# Designing a minibinder for UPF0102 protein HRbin20_01499

The site on the bacterial UPF0102 protein HRbin20_01499 poses a mixed chemical problem. It offers strand backbone that can form hydrogen bonds, hydrophobic side chains on strands and a helix, and positively charged arginines. A binder has to cover the nonpolar surface without leaving polar groups buried and unpaired. All structures and binding effects described here are inferred by computation rather than observed.

Target sequence: MDRHSTGRRGEHLAEQFLLEQGYRIVTRNFRLGRHGEIDLIAYDGAALVFIEVKYRRTATYGTPEDAITAAKRRQLRRIAEGFLAITALEAREYRFDVIAIEEGADGSIAIRHWRNAFW

Starting minibinder, 93 residues: MKITVENEGNKAIIKVEGEDDIEIEYKKGEGFKLESITLDGEELSVGFSFYDKEEEEWIDVKMDMPIEKNDSESVFKELEKFKEFIKKLLKKQ

At the start, binder strand 6 pairs with the target backbone: Asp60, Lys62 and Asp64 hydrogen-bond to target Gly33, Arg31 and Arg28, respectively. Binder strand 5 and helix 1 meet the target helix around Ile86. Each trial edits the running best, initially this design.

## Trial 1: Lys92 to Gln

Binder Lys92, in helix 1, only grazes target Ala85 and Ala88. When Lys92 to Gln is introduced, predicted binding holds about steady. Glutamine brushes the same residues and target Ile86, so this marginal contact probably depends little on charge. The edit is not kept.

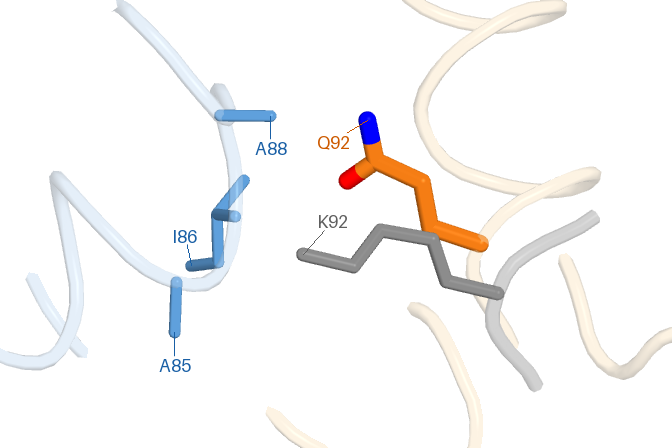
Binder Lys92 to Gln, with the old side chain in gray, the new one in orange, and target Ala85, Ile86 and Ala88 in blue. Each close-up shows one of several predicted models, with close polar atoms joined by dashes; some don't hold up in repeat predictions, and the text doesn't count them.

## Trial 2: Phe50 to Gly

Binder Phe50, in strand 5, rests against target Ile86. The binder bearing Phe50 to Gly is predicted to engage the target less tightly than the running best does. No reliable bound structure emerges. Lost packing or a more flexible strand could be responsible, and Phe50 stays.

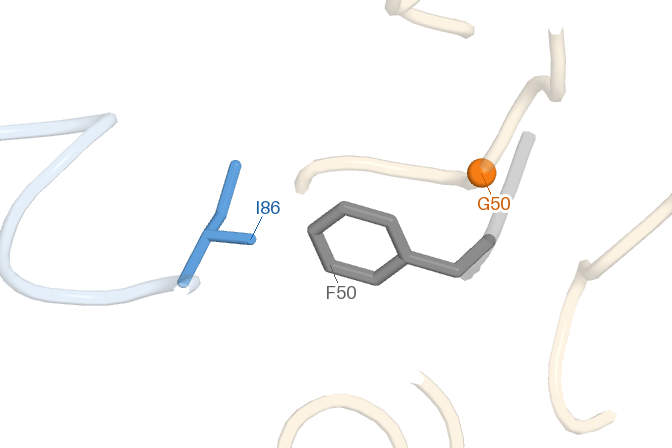
Binder Phe50 to Gly beside target Ile86.

## Trial 3: Met63 to Asp

Binder Met63, in strand 6, lies against target Phe30. In our computational screen, Met63 to Asp is predicted to weaken binding. The variant cannot be placed with confidence, but burying a carboxylate against an aromatic ring is likely to be costly. Met63 stays.

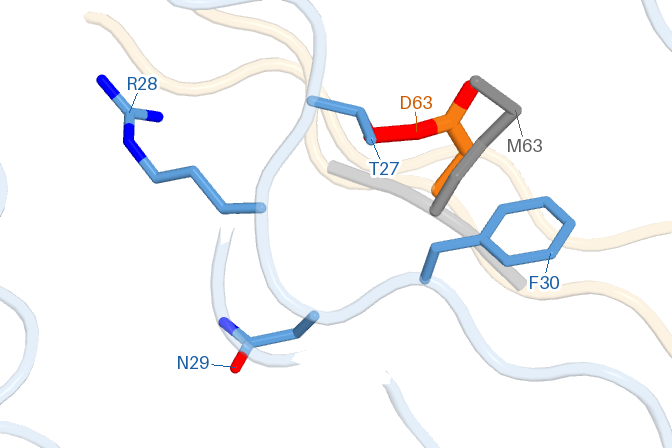
Binder Met63 to Asp with target Thr27, Arg28, Asn29 and Phe30.

## Trial 4: Val61 to Arg

Binder Val61, also in strand 6, contacts target Phe30. Applied to the running best, Val61 to Arg is predicted to disfavor binding. Its new contacts are uncertain, though a long, charged side chain plausibly fits poorly where compact valine covers nonpolar surface. The edit is dropped.

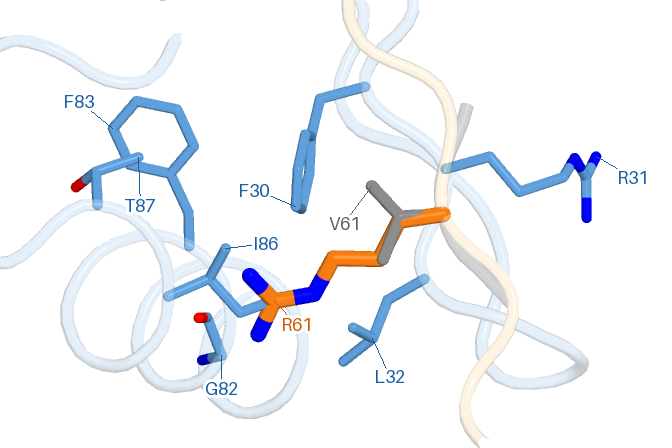
Binder Val61 to Arg, laid onto the earlier design's pose, with target residues including Phe30, Leu32, Phe83 and Ile86.

## Trial 5: Met63 to Leu

This edit puts leucine where binder Met63 meets target Phe30. What Met63 to Leu produces is weaker predicted binding, with no dependable pose. Since both leucine and aspartate fall short, the position may need methionine's flexible, unbranched shape as well as its hydrophobicity. Met63 is retained.

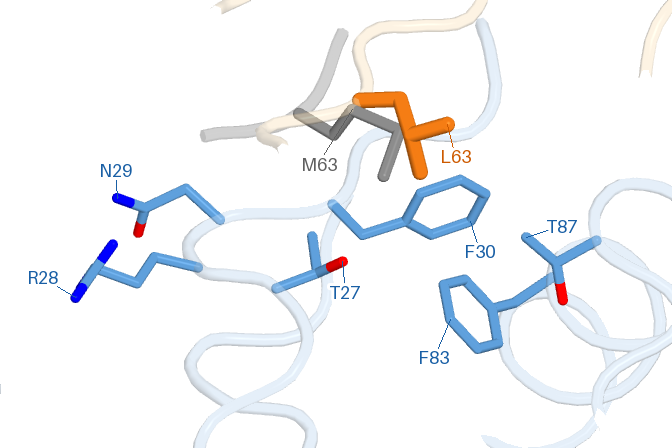
Binder Met63 to Leu with target residues including Thr27, Phe30, Phe83 and Thr87.

## Trial 6: Phe50 to Asn

Here a small amide replaces the ring of binder Phe50, which touches target Ile86. When Phe50 to Asn is introduced, modelled binding stays about level. Asparagine makes no lasting target contact, so the ring appears dispensable. Glycine's penalty therefore more likely reflects a loosened strand than lost packing. The running best is unchanged.

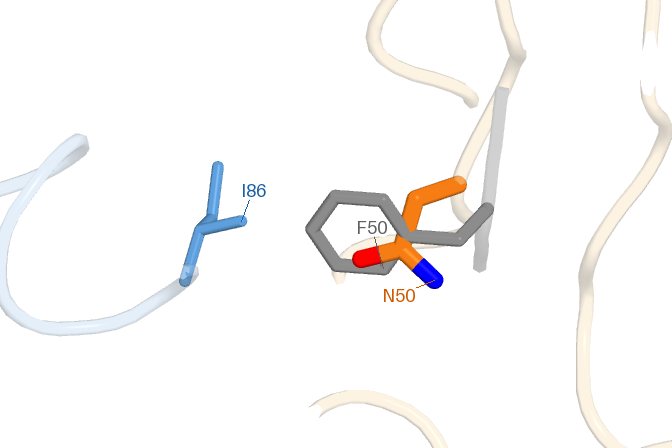
Binder Phe50 to Asn beside target Ile86.

## Trial 7: Val61 to Pro

Binder Val61 touches target Phe30 from within the paired stretch of strand 6. The binder bearing Val61 to Pro is expected to engage the target less tightly than the running best does. Its bound arrangement is unresolved. Proline restricts the backbone and lacks an amide hydrogen, so it probably distorts a strand that valine suits well. Val61 stays.

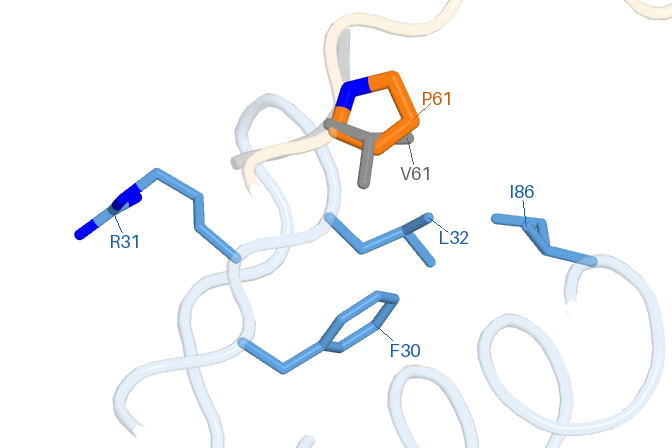
Binder Val61 to Pro, laid onto the earlier design's pose, with target Phe30, Arg31, Leu32 and Ile86.

## Trial 8: Ile67 to Val

Binder Ile67, in the loop after strand 6, has no consistent contact with the target. In our screen, Ile67 to Val is predicted to strengthen binding. Valine has no such contact either, but packing shifts elsewhere: binder Val61 gains target Ile86, binder Pro66 gains target Ile25, and binder Phe85 loses target Ile86. The smaller side chain may act indirectly, letting the strand settle differently. This variant becomes the running best.

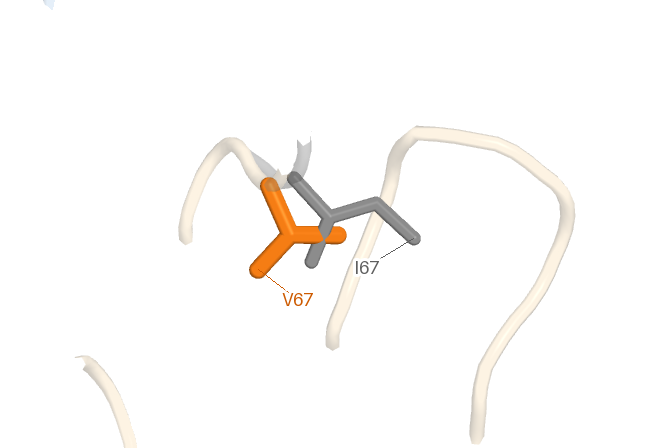
Binder Ile67 to Val, with no target residue close enough to be drawn.

## Trial 9: Lys88 to Trp

Binder Lys88, in helix 1, leans on target Ala88. Applied to the running best, Lys88 to Trp strongly disfavors predicted binding. No trustworthy pose results. The rigid indole may be too bulky for a space that flexible lysine can occupy. Lys88 stays.

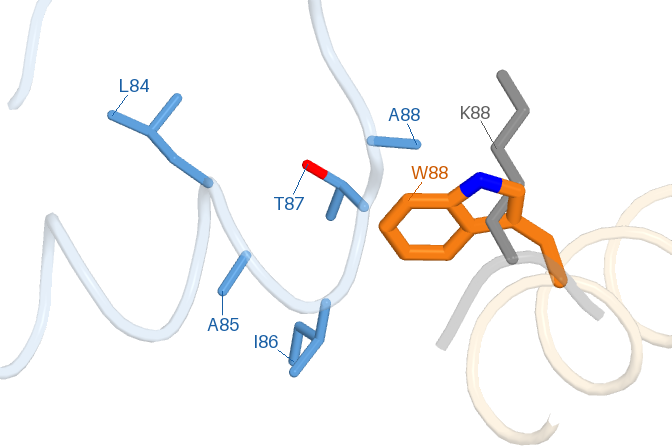
Binder Lys88 to Trp with target residues Leu84 through Ala88.

## Trial 10: Glu57 to Asn

Binder Glu57, in strand 6, forms a salt bridge with target Arg34. What Glu57 to Asn produces is much weaker computed binding. The new contacts cannot be assigned, but asparagine is neutral and shorter, and probably lacks both the charge and the reach to hold the arginine. The edit is discarded.

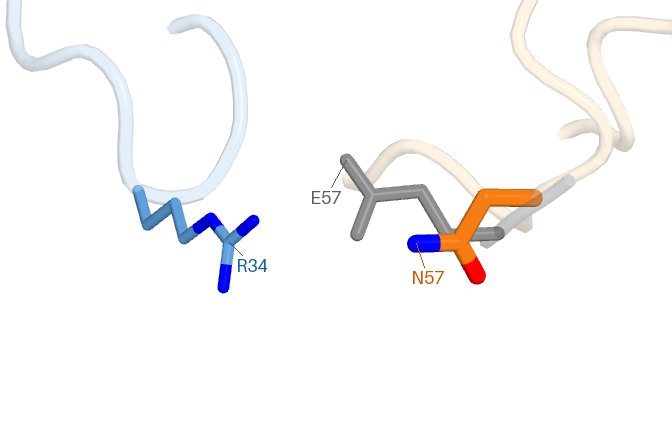
Binder Glu57 to Asn beside target Arg34.

## Trial 11: Pro66 to Phe

Binder Pro66, at the end of strand 6, sits against target Ile25. When Pro66 to Phe is introduced, predicted binding declines sharply. The model finds no convincing complex. Proline's compact ring may both fit the surface and fix the backbone's path, roles that a large aromatic would fill poorly. Pro66 stays.

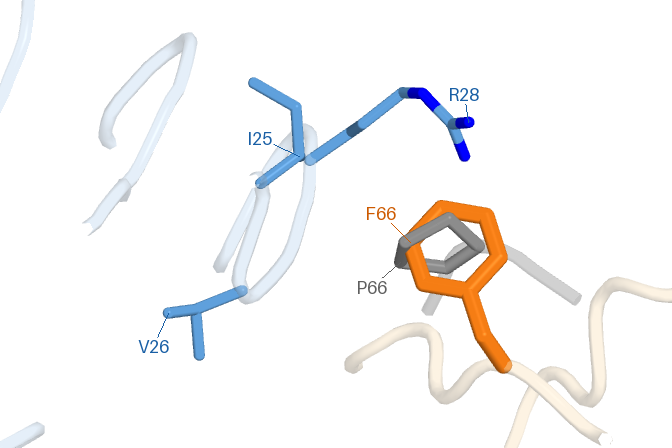
Binder Pro66 to Phe with target Ile25, Val26 and Arg28.

## Trial 12: Leu89 to Phe

Binder Leu89, in helix 1, contacts target Ile86. The binder bearing Leu89 to Phe is predicted to engage the target more tightly than the running best does. The ring covers target Ala85 as well as Ile86, while binder Lys92 loses a hydrogen bond to the backbone of target Ala85. Broader nonpolar contact seems to outweigh that loss. The edit is carried forward with Val67.

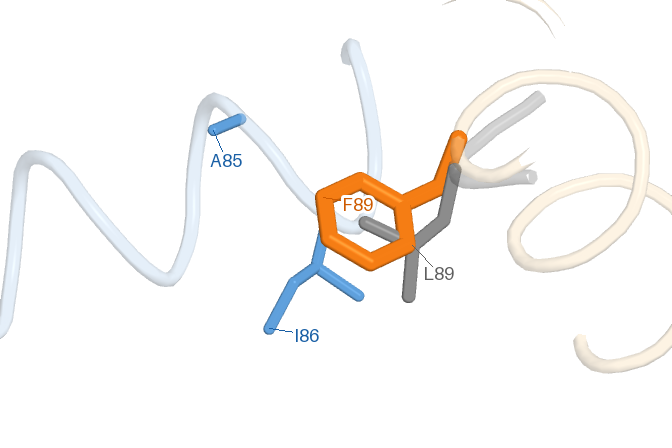
Binder Leu89 to Phe with target Ala85 and Ile86.

## Trial 13: Phe85 to Gln

Binder Phe85, in helix 1, now lies against target Thr87 and the target's own Leu89. In our screen, Phe85 to Gln is predicted to strengthen binding. Glutamine gives up target Leu89 but still touches Thr87 and adds a hydrogen bond to its backbone. An amide probably suits the polar backbone at this helix end better than a ring does. Gln85 joins Val67 and Phe89 in the running best.

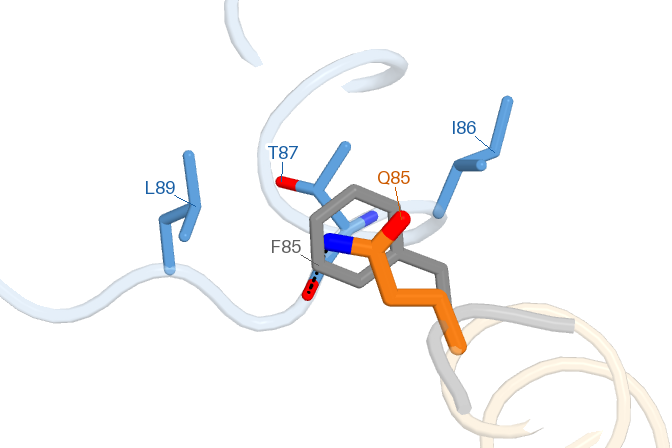
Binder Phe85 to Gln with target Ile86, Thr87 and Leu89.

## Trial 14: Glu57 to Tyr

Binder Glu57 still pairs its charge with target Arg34. Applied to the running best, Glu57 to Tyr is computed to disfavor binding. Tyrosine lies against the arginine without a salt bridge, and binder Pro66 loses contact with target Ile25. Together with the asparagine result, this suggests that packing cannot fully replace the negative charge. Glu57 stays.

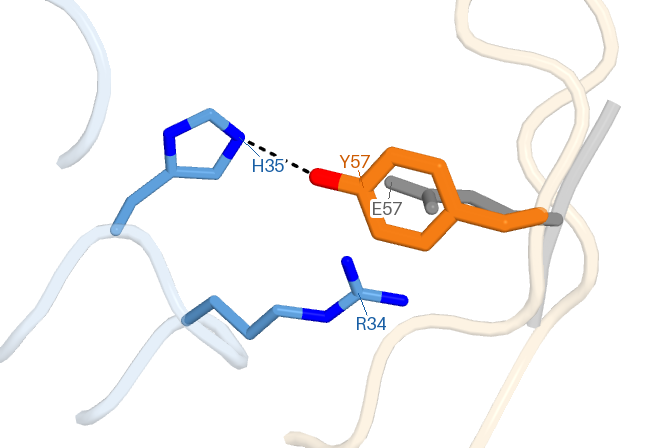
Binder Glu57 to Tyr with target Arg34 and His35.

## Trial 15: Phe89 to Leu

Binder Phe89 spans target Ala85 and Ile86, and this edit restores leucine with Gln85 now in the binder. What Phe89 to Leu produces is weaker modelled binding. Leucine reaches only target Ile86, which binder Phe50 also touches again. The ring's wider coverage apparently still matters in this background, and Phe89 is kept.

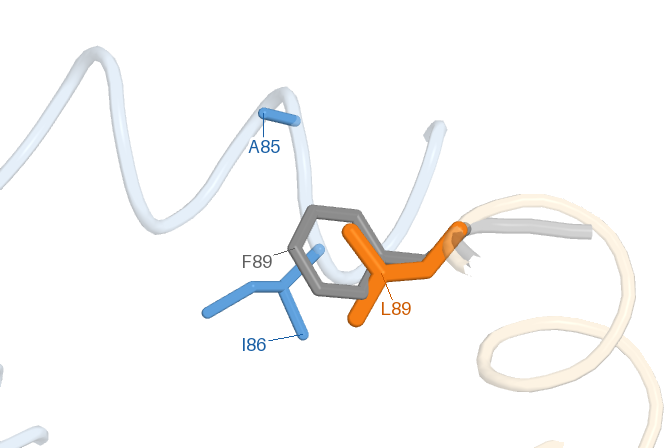
Binder Phe89 to Leu with target Ala85 and Ile86.

## Trial 16: Phe89 to Glu

This edit places a carboxylate where binder Phe89 covers target Ala85 and Ile86. When Phe89 to Glu is introduced, predicted binding falls steeply. Glutamate hardly meets either residue. Binder Phe50 regains target Ile86 and binder Lys92 regains its hydrogen bond to the target Ala85 backbone, but these do not compensate. A charge probably suits this nonpolar patch far less than leucine or phenylalanine does. Phe89 stays.

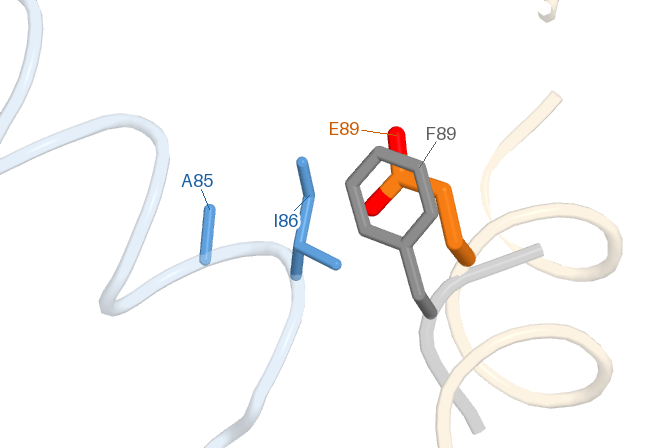
Binder Phe89 to Glu with target Ala85 and Ile86.

## The overall best design

The best design carries Ile67 to Val, Phe85 to Gln and Leu89 to Phe. It is predicted to bind far better than the starting design, and its interface is modelled with confidence.

Final sequence: MKITVENEGNKAIIKVEGEDDIEIEYKKGEGFKLESITLDGEELSVGFSFYDKEEEEWIDVKMDMPVEKNDSESVFKELEKFKEQIKKFLKKQ

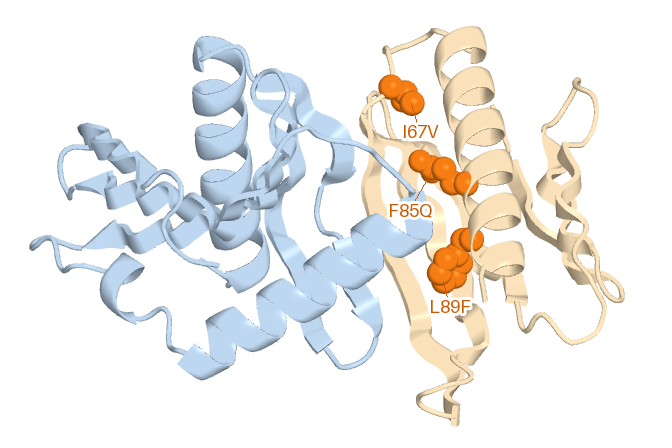
The whole final complex, with the target in pale blue, the binder in pale orange, and side chains that differ from the start as orange spheres.

## What this target wants from a binder

The predictions favor a strand that pairs with the target backbone through binder Asp60, Lys62 and Asp64, supported by closely fitting nonpolar side chains. Binder Val61 meets target Phe30 and Ile86, flexible Met63 meets target Thr27 and Phe30, and compact Pro66 meets target Ile25 and Arg28. Valine is preferred to isoleucine at binder position 67, apparently for indirect reasons.

Against the target helix, they favor an aromatic ring at binder position 89, over target Ala85 and Ile86, and an amide at binder position 85 that hydrogen-bonds to the target Thr87 backbone. They also favor glutamate at binder position 57, opposite target Arg34. Binder Glu43 and Glu55 form salt bridges with target Arg28 and Arg78, respectively, though no trial tests them.

On the binder, the predictions argue against arginine or proline at 61, aspartate or leucine at 63, bulky aromatics at 66 and 88, glycine at 50, a neutral residue at 57 and a negative charge at 89. Asparagine at 50 and glutamine at 92 appear tolerated, at least in the starting design.